# Designing a nanobody against ribosomal silencing factor RsfS

The target is RsfS from the Bacteroidota/Chlorobiota group, a bacterial protein that keeps the large and small ribosomal subunits from joining. The site takes in part of its β-sheet, an adjoining loop, a helix and the N-terminal segment.

Target sequence: MTNINQPAKQQFEHAFSGDSPDSKQIVELVTEALASKKGKDITVLDVSELTTLTDYFVVCHGTSDVQIKALADAVEEDLREKSGERVWKKEGLQGRAWVILDFVNIVVHIMSKEKREYYGIERMWNDAKVTHIAEEETE

Starting nanobody, 116 residues: QLQLVESGGGLVQAGGSLRLSCTASGSYIAMGWFRQGPGKEREFVAYITFFGILTYYADSVKGRFTISRDNAKNTLYLQMNSLKSEDTAVYYCAAEDKEERKKVVWGKGTRVTVSS

A model of the two together, with the target as the first chain:
């Protein structure tokens, strides 16, 4: 049973660009993109020691379906243009109140505030190393 | 302790359909299906994250298999359509435990045989 404990994502890594920059650099690009569209309470969870699914979650909420889409588009476009990273998997829920962008080592969750509180991603990972990103005017 | 029980395997003709179930007795952060065909290594089939939103499929099953879950029953499903002889395998349910970090738990497997 030599491969029984291998996580599903270990067979997933494909470089879509010529470079594969450090995950921390990609997290910075994500948070900058979210801030550029006024994402609320942008929070980074380092889960690299807690799960096999990914290294970082980046979570924020938007105040409307339109803003949630704008936040997601900004992340996807900025990462493609600035790092060559392409989203591996992208999901949007009915009503666009929750968008997920999976970049393999980084998973971005963009939600309404209600969905963010209800699903409790941050409570699920309450033992993660947390970084809170300063909002708007304090750049 | 997280435990997984698969069911729904059986004999089916090529082109047919079959639905597998996996019931979890505990909390998990992701669940999925793997399979091992005769003389082959175990391979990834599909998985779904805790929130039931992100689904991932192996290229060989995309468009034919659908993973889903019923949170009330704590049960994962794999709907397999347009089955091919290459899909013959023992199908295993696996989950990453929510409480024991980085621990993957496996079910006993359920056999699917696709006849031509």
């Amino acid at each position: 049973m030599t491969n029984i404990n291998q996580p599903a994502k270990q067979q997933f890594e494909h470089a879509f660009s010529g470079d594969s920059p450090d995950s921390k650099q990609i997290v910075e690009l994500v948070t900058e993109a979210l801030a550029s569209k006024k994402g609320k309470d942008i929070t980074v969870l380092d889960v690299s020691e807690l799960t096999t699914l990914t290294d970082y979650f980046v979570v924020c909420h938007g105040t409307s379906d339109v803003q949630i889409k704008a936040l997601a588009d900004a992340v996807e476009e900025d990462l493609r243009e600035k790092s060559g990273e392409r989203v591996w998997k992208k999901e949007g829920l009915q009503g666009r109140a929750w968008v997920i962008l999976d970049f393999v080592n980084i998973v971005v969750h963009i939600m309404s505030k209600e969905k963010r509180e209800y699903y409790g991603i941050e409570r699920m990972w309450n033992d993660a190393k947390v970084t809170h990103i300063a909002e708007e005017e304090t750049e | 302790q997280l435990q997984l029980v698969e069911s729904g395997g059986g004999l089916v003709q090529a082109g047919g359909s079959l639905r597998l179930s996996c019931t979890a007795s505990g909390s998990y952060i992701a669940m999925g299906w793997f399979r091992q065909g005769p003389g082959k290594e175990r391979e990834f089939v599909a998985y779904i994250t805790f929130f039931g939103i992100l689904t991932y499929y192996a290229d060989s099953v995309k468009g034919r298999f659908t993973i889903s879950r019923d949170n009330a029953k704590n049960t994962l499903y794999l709907q397999m359509n347009s089955l091919k002889s290459e899909d013959t395998a023992v199908y295993y349910c696996a989950a990453e435990d929510k409480e024991e970090r980085k621990k993957v738990v496996w079910g006993k497997g359920t056999r699917v045989t696709v006849s031509s």

All structures and binding outcomes here are computed, not measured. Residues are numbered sequentially along each chain, not by an antibody scheme. Each design is built on and compared with the best one so far, called the reference.

## Contacts across the binding loops

Design 1 is Arg101→Glu + Lys102→His, in the binder's CDR3. Arg101 lies against target Leu50 and Trp125 and forms a salt bridge with Asp127. Lys102 runs along the target loop from Glu49 to Thr52 and hydrogen-bonds to the Ser48 backbone. Predicted affinity falls sharply, and the binder cannot be placed reliably. Glutamate may repel Asp127, and histidine may lack the reach to stand in for lysine.

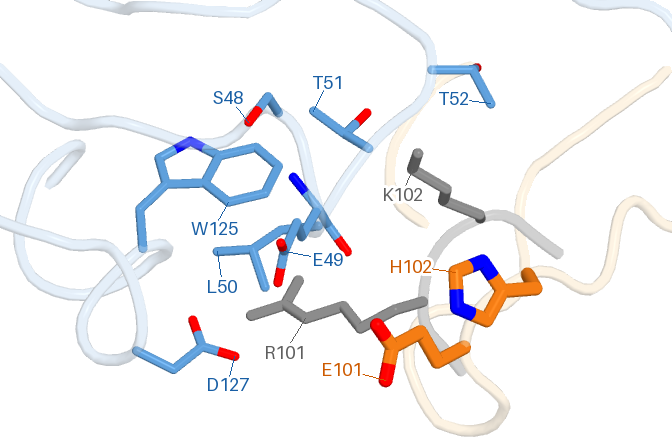
Arg101→Glu + Lys102→His laid onto the earlier pose, with old side chains gray, new ones orange and target residues, including Ser48, Leu50 and Asp127, blue. In every panel, a dashed line is a polar contact in that particular model; the description keeps to bonds found in a majority of the models.

Design 2 combines Leu54→Arg + Arg101→Tyr. Leu54, in CDR2, touches Lys89, Glu91 and Ile100 on the target's sheet, while Arg101 pairs with target Asp127. It ranks far lower than the reference. No dependable complex emerges, so contacts cannot show which replacement is responsible.

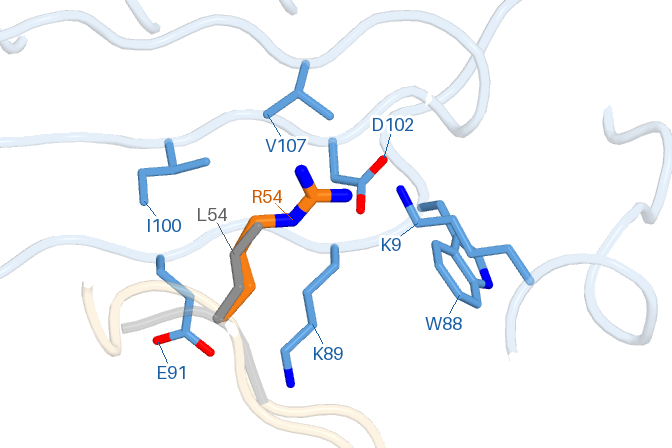
Leu54→Arg laid onto the earlier pose, near target Trp88, Lys89, Glu91, Ile100 and Asp102.

Design 3, Tyr47→His + Leu54→His, changes the same leucine and a tyrosine that rests on target Ala8 and Lys9. Predicted affinity decreases. The binding geometry is uncertain, though the polar histidines may offer less hydrophobic surface to bury.

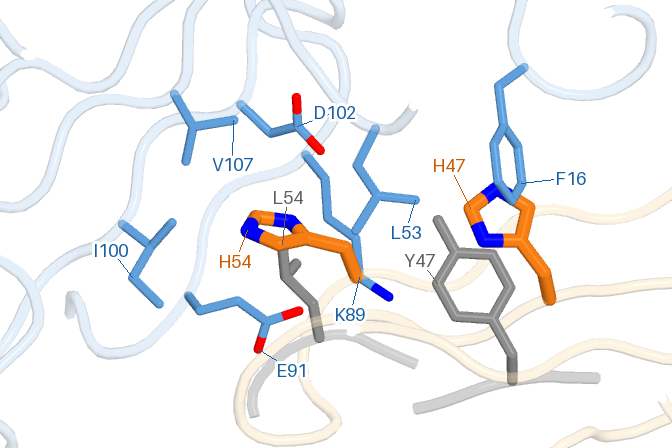
Tyr47→His + Leu54→His with target Phe16, Leu53, Lys89 and Ile100.

In design 4, Ile29→Trp + Phe50→Ala, the original isoleucine meets target Leu53 and Trp125, and the phenylalanine meets Met124 on the target's helix. This design ranks much lower and has no trustworthy placement. Crowding at one position and a gap at the other are both plausible causes.

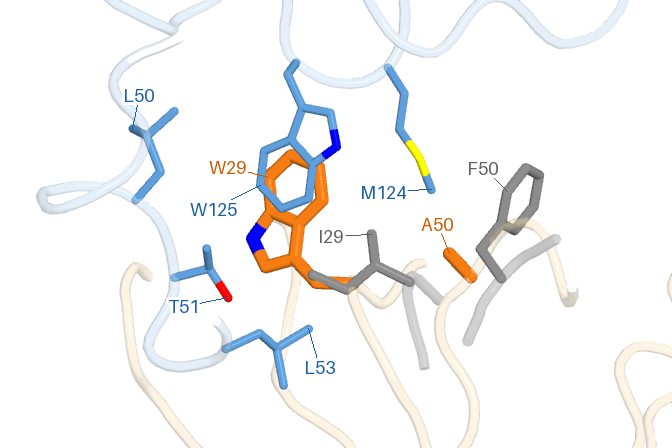
Ile29→Trp + Phe50→Ala with target Leu53, Met124 and Trp125.

## Around CDR3 and the target's Ser48 to Thr52 loop

Design 5 makes Arg101→Val + Lys102→Leu, replacing the side chains that reach target Asp127 and the Ser48 backbone. There is a large fall in predicted affinity, and the binder's position is unresolved. Neither new side chain can donate a hydrogen bond, which suggests that hydrophobic contact alone is not enough along this loop.

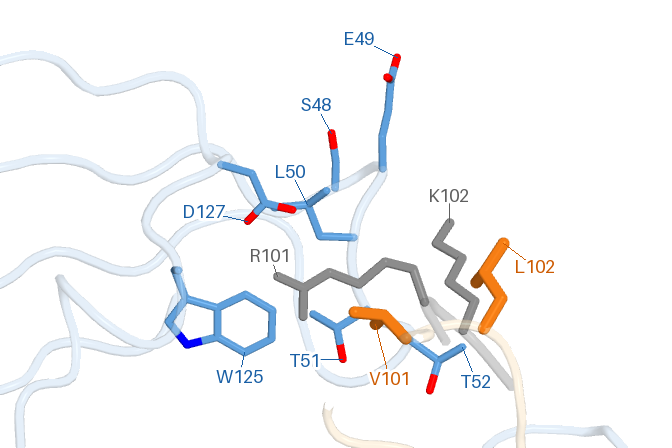
Arg101→Val + Lys102→Leu laid onto the earlier pose, beside target Ser48 to Thr52, Trp125 and Asp127.

Design 6 is Tyr56→Ala + Lys102→Arg. Tyr56 sits against target Trp88 and Lys89 and hydrogen-bonds to target Asp102, while binder Lys102 follows the loop. Predicted affinity decreases steeply, with no reliable arrangement to inspect. Arginine keeps the charge, so its bulkier tip or the missing tyrosine ring may be to blame.

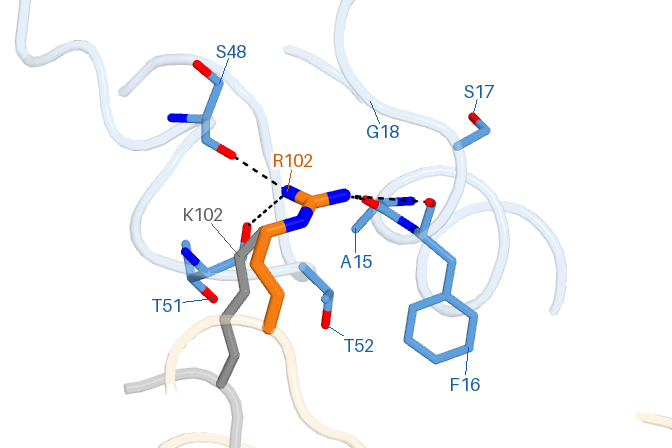
Lys102→Arg with target Ala15 to Gly18, Ser48, Thr51 and Thr52.

Design 7 introduces Phe51→Pro + Arg101→Pro. Phe51 contacts target Trp98 and Tyr119, and Arg101 contacts target Leu50, Trp125 and Asp127. The design ranks lower, and its docking is uncertain. Losing the aromatic contact or constraining a loop backbone could explain this, but the two prolines cannot be judged separately.

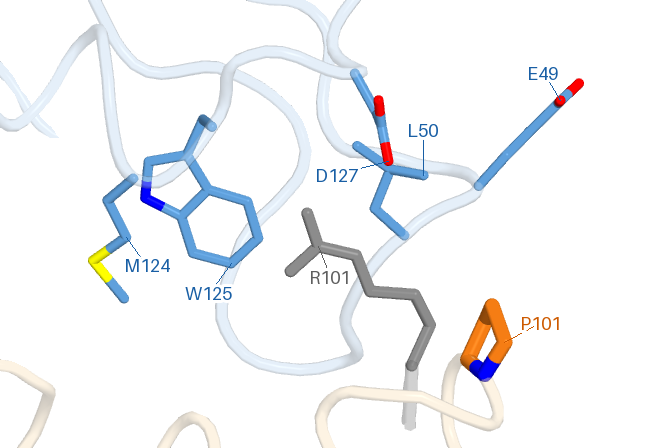
Arg101→Pro with target Glu49, Leu50, Met124, Trp125 and Asp127.

Design 8, Phe51→Glu + Lys102→Asn, alters the ring beside target Trp98 and Tyr119 and the lysine bonded to target Ser48. Predicted affinity falls a long way, and no convincing complex forms. A carboxylate probably suits those aromatic neighbors poorly, and asparagine may be too short for the lysine's hydrogen bond.

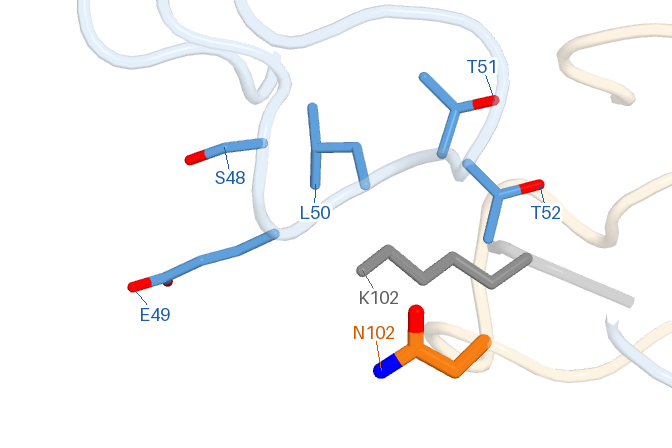
Lys102→Asn beside target Ser48 to Thr52.

Design 9 pairs Ala30→Asn + Lys102→Asp. Ala30 touches target Leu53, just past the stretch that binder Lys102 covers. The pair ranks far lower and leaves the binding mode unclear. Aspartate cannot donate the lysine's hydrogen bond and might repel target Glu49, although the asparagine could also contribute.

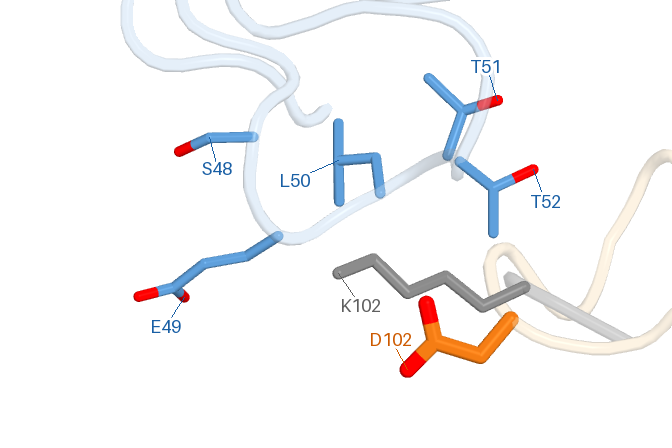
Lys102→Asp laid onto the earlier pose, along target Ser48 to Thr52.

Design 10 is Phe50→Leu + Glu96→Ser. Phe50 leans on target Met124, and Glu96 hydrogen-bonds to target Thr51 and Thr52, including the Thr52 backbone. Predicted affinity decreases greatly. The modelled complex is too uncertain to read, but serine is unlikely to reproduce the carboxylate's network, and leucine may cover the methionine less well.

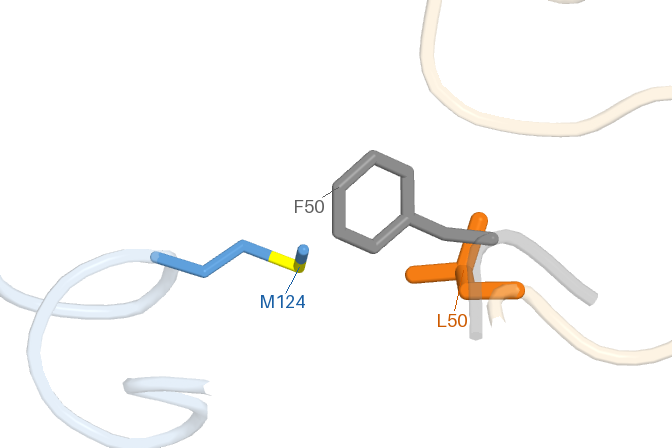
Phe50→Leu laid onto the earlier pose, next to target Met124.

Design 11 carries Lys98→Ile + Lys102→Trp. Lys98 only grazes target Met124, whereas Lys102 lies along the target loop. This design ranks much lower, without a settled placement. A bulky indole may fit badly where the slender lysine runs, though its effect is not isolated. The starting nanobody is still the reference.

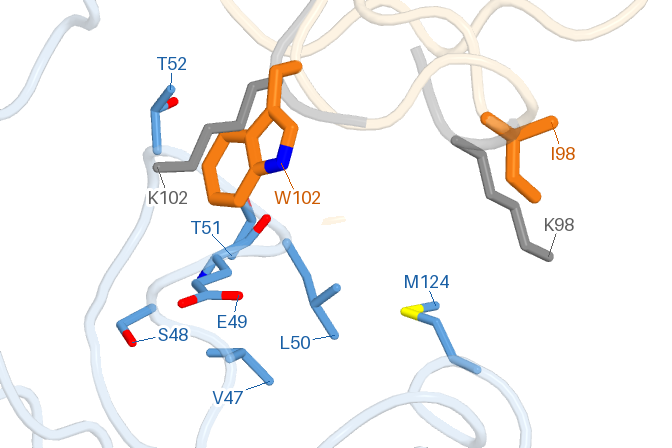
Lys98→Ile + Lys102→Trp laid onto the earlier pose, with target Val47 to Thr52 and Met124.

## CDR2 and the target's sheet

Design 12 is Ile53→Trp + Leu54→Arg. Ile53 touches target Trp98 and Ile100, and Leu54 touches target Lys89, Glu91 and Ile100. Predicted affinity rises sharply, and both replacements pass into the new reference.

The binder shifts, and its Trp53 lies against target Leu53, Phe57, Ile100, Val107 and His109. Its Arg54 rests on target Trp88, forms a salt bridge with target Asp102 and hydrogen-bonds to the backbones of target Leu53 and Val104. Binder Tyr47 takes over contact with target Leu53 from binder Ile29 and Ala30, while binder Phe51 reaches target Met124.

The likely explanation is a broad ring covering a mostly hydrophobic patch, next to an arginine with well-placed polar partners. Arg54 also appears in design 2, so its value seems to depend on what accompanies it.

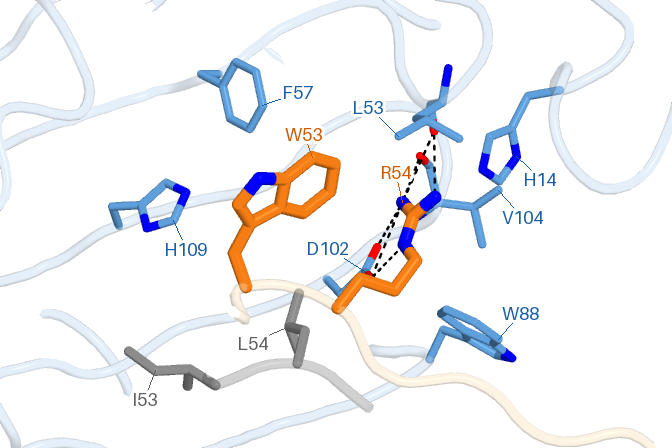
Ile53→Trp + Leu54→Arg with target Leu53, Phe57, Trp88, Asp102, Val104 and His109.

Design 13 makes Tyr56→Arg + Glu96→Asp. In the reference, Tyr56 touches target Trp88, and Glu96 bonds to target Thr51 and Thr52. The result ranks far lower. Arg56 contacts target Ala15 and Trp88, but Asp96 keeps only a hydrogen bond to Thr51, and binder Thr55 loses its backbone hydrogen bond to target Lys89. Aspartate, shorter by a methylene, probably cannot span both threonines, and the arginine may disturb its neighbor Thr55.

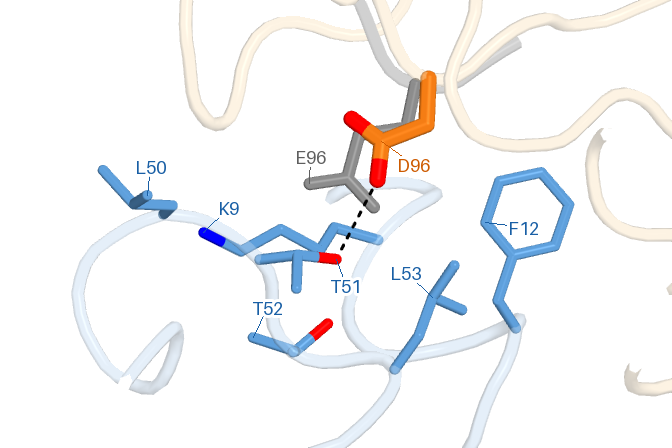
Glu96→Asp with target Lys9, Phe12 and Leu50 to Leu53.

Design 14, Arg54→Leu + Arg101→Pro, replaces the arginines paired with target Asp102 and Asp127, respectively. Predicted affinity falls steeply. The binder moves, and Leu54 touches target Ile100 and Val107 with none of the arginine's polar bonds. Binder Trp53 gains target Trp98 but loses target Leu53, while Pro101 keeps contact with target Leu50. Loss of the Arg54 network is a likely cause, although both salt bridges disappear together.

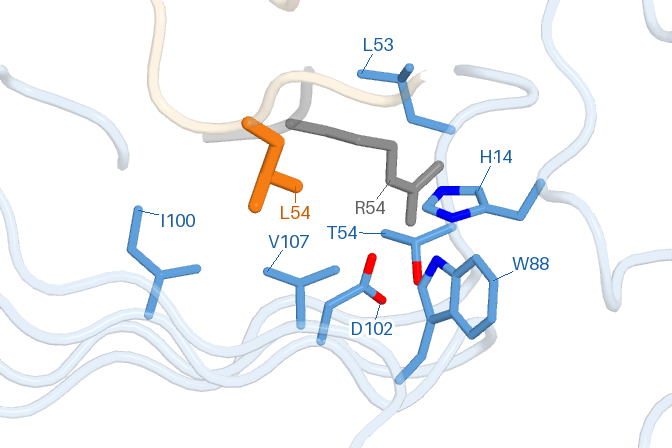
Arg54→Leu with target Leu53, Trp88, Ile100, Asp102 and Val107.

## The target's N-terminal segment and neighboring contacts

Design 15 combines Arg101→Pro + Val104→Phe. Arg101 contacts target Leu50 and Asp127, and binder Val104 touches target Phe12. Predicted affinity increases, and this becomes the reference, with both replacements kept.

Phe104 spreads over target Gln10, Gln11 and Phe12, while Pro101 stays on Leu50 without the salt bridge. Binder Phe44 gains target Phe12 and Glu13, and binder Tyr56 hydrogen-bonds to the backbone of target Ala15. The larger ring plausibly helps seat the N-terminal segment. The Asp127 salt bridge appears dispensable here, but whether proline itself helps is unknown.

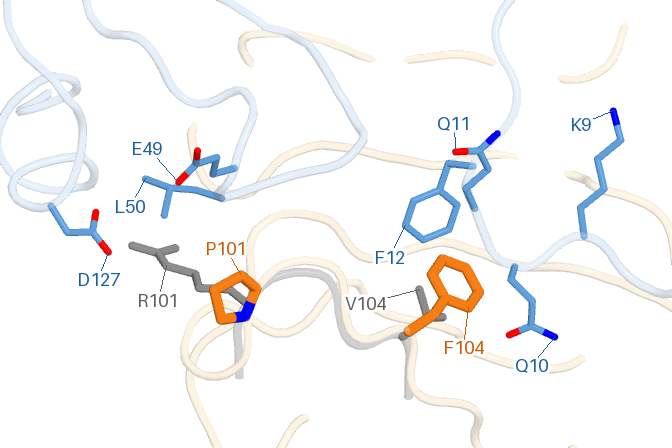
Arg101→Pro + Val104→Phe with target Gln10, Gln11, Phe12, Leu50 and Asp127.

Design 16 is Ile29→Val + Trp53→Ile. Ile29 touches target Trp125, and Trp53 covers the patch around target Phe57. It ranks much lower than the reference. Val29 keeps Trp125 and adds target Leu53, but Ile53 reaches only target Glu91 and Ile100, and binder Tyr47 loses target Leu53. Since Arg54 is still present, this suggests that the large ring matters, though the valine may play a part.

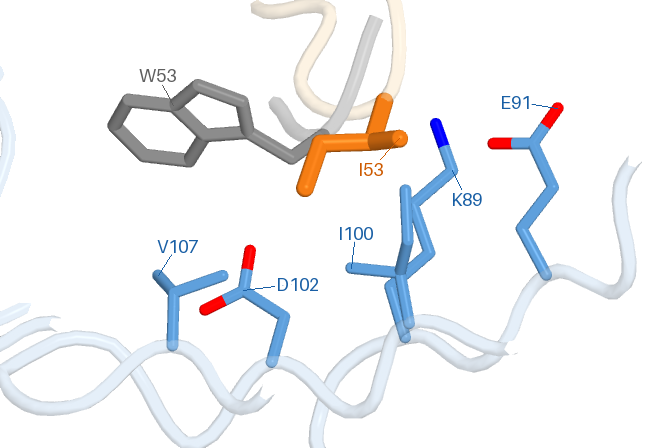
Trp53→Ile, with the old binder laid onto the new pose, near target Glu91, Ile100 and Val107.

Design 17 makes Tyr47→Ala + Arg54→Lys. Tyr47 contacts target Phe12 and Leu53, while Arg54 engages target Trp88, Asp102 and nearby backbone. The decrease in predicted affinity is large. Lys54 retains the salt bridge but neither the backbone bonds nor the Trp88 contact. Ala47 touches target Phe16, and binder Phe44 loses target Phe12 and Glu13. Charge alone seems a poor substitute for arginine's flat, hydrogen-bonding head, but removing the tyrosine could matter as much.

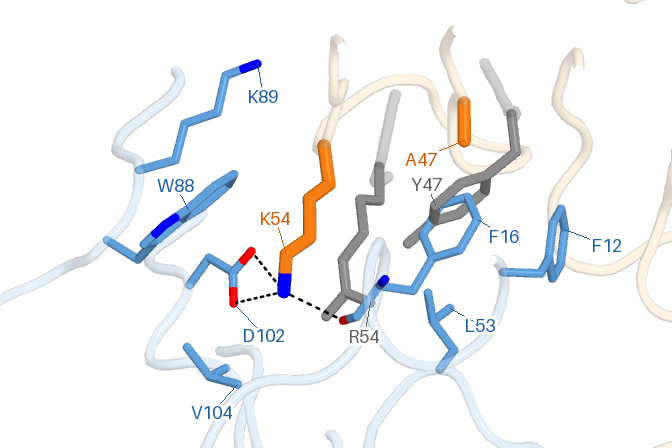
Tyr47→Ala + Arg54→Lys with target Phe12, Phe16, Leu53, Trp88 and Asp102.

## The whole interface

The best design overall is design 15, carrying Ile53→Trp + Leu54→Arg + Arg101→Pro + Val104→Phe. It ranks far higher than the start, and its interface is predicted with moderate confidence.

Final sequence: QLQLVESGGGLVQAGGSLRLSCTASGSYIAMGWFRQGPGKEREFVAYITFFGWRTYYADSVKGRFTISRDNAKNTLYLQMNSLKSEDTAVYYCAAEDKEEPKKFVWGKGTRVTVSS

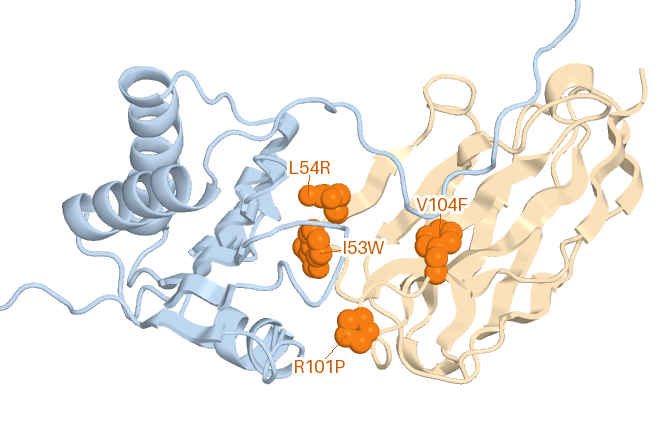
The final complex, with the target pale blue, the binder pale orange and side chains that differ from the start as orange spheres.

Because every design changes two residues, preferences at single positions are inferences. On the target's sheet, the predictions favor a large aromatic at binder position 53 and arginine at 54, which supplies both a salt bridge and backbone hydrogen bonds. Along the target loop they favor keeping binder Glu96 and Lys102, long polar side chains that reach the threonines and the Ser48 backbone. Against the N-terminal segment they favor an aromatic surface that includes binder Phe44, Tyr47, Tyr56 and Phe104. Proline is acceptable at 101 in that setting.

The predictions argue against shortening binder Glu96, replacing Lys102, trading Arg54 for leucine or lysine, or removing the rings at 47, 53 and 56. At this site, side-chain reach and shape appear to matter even when charge is preserved.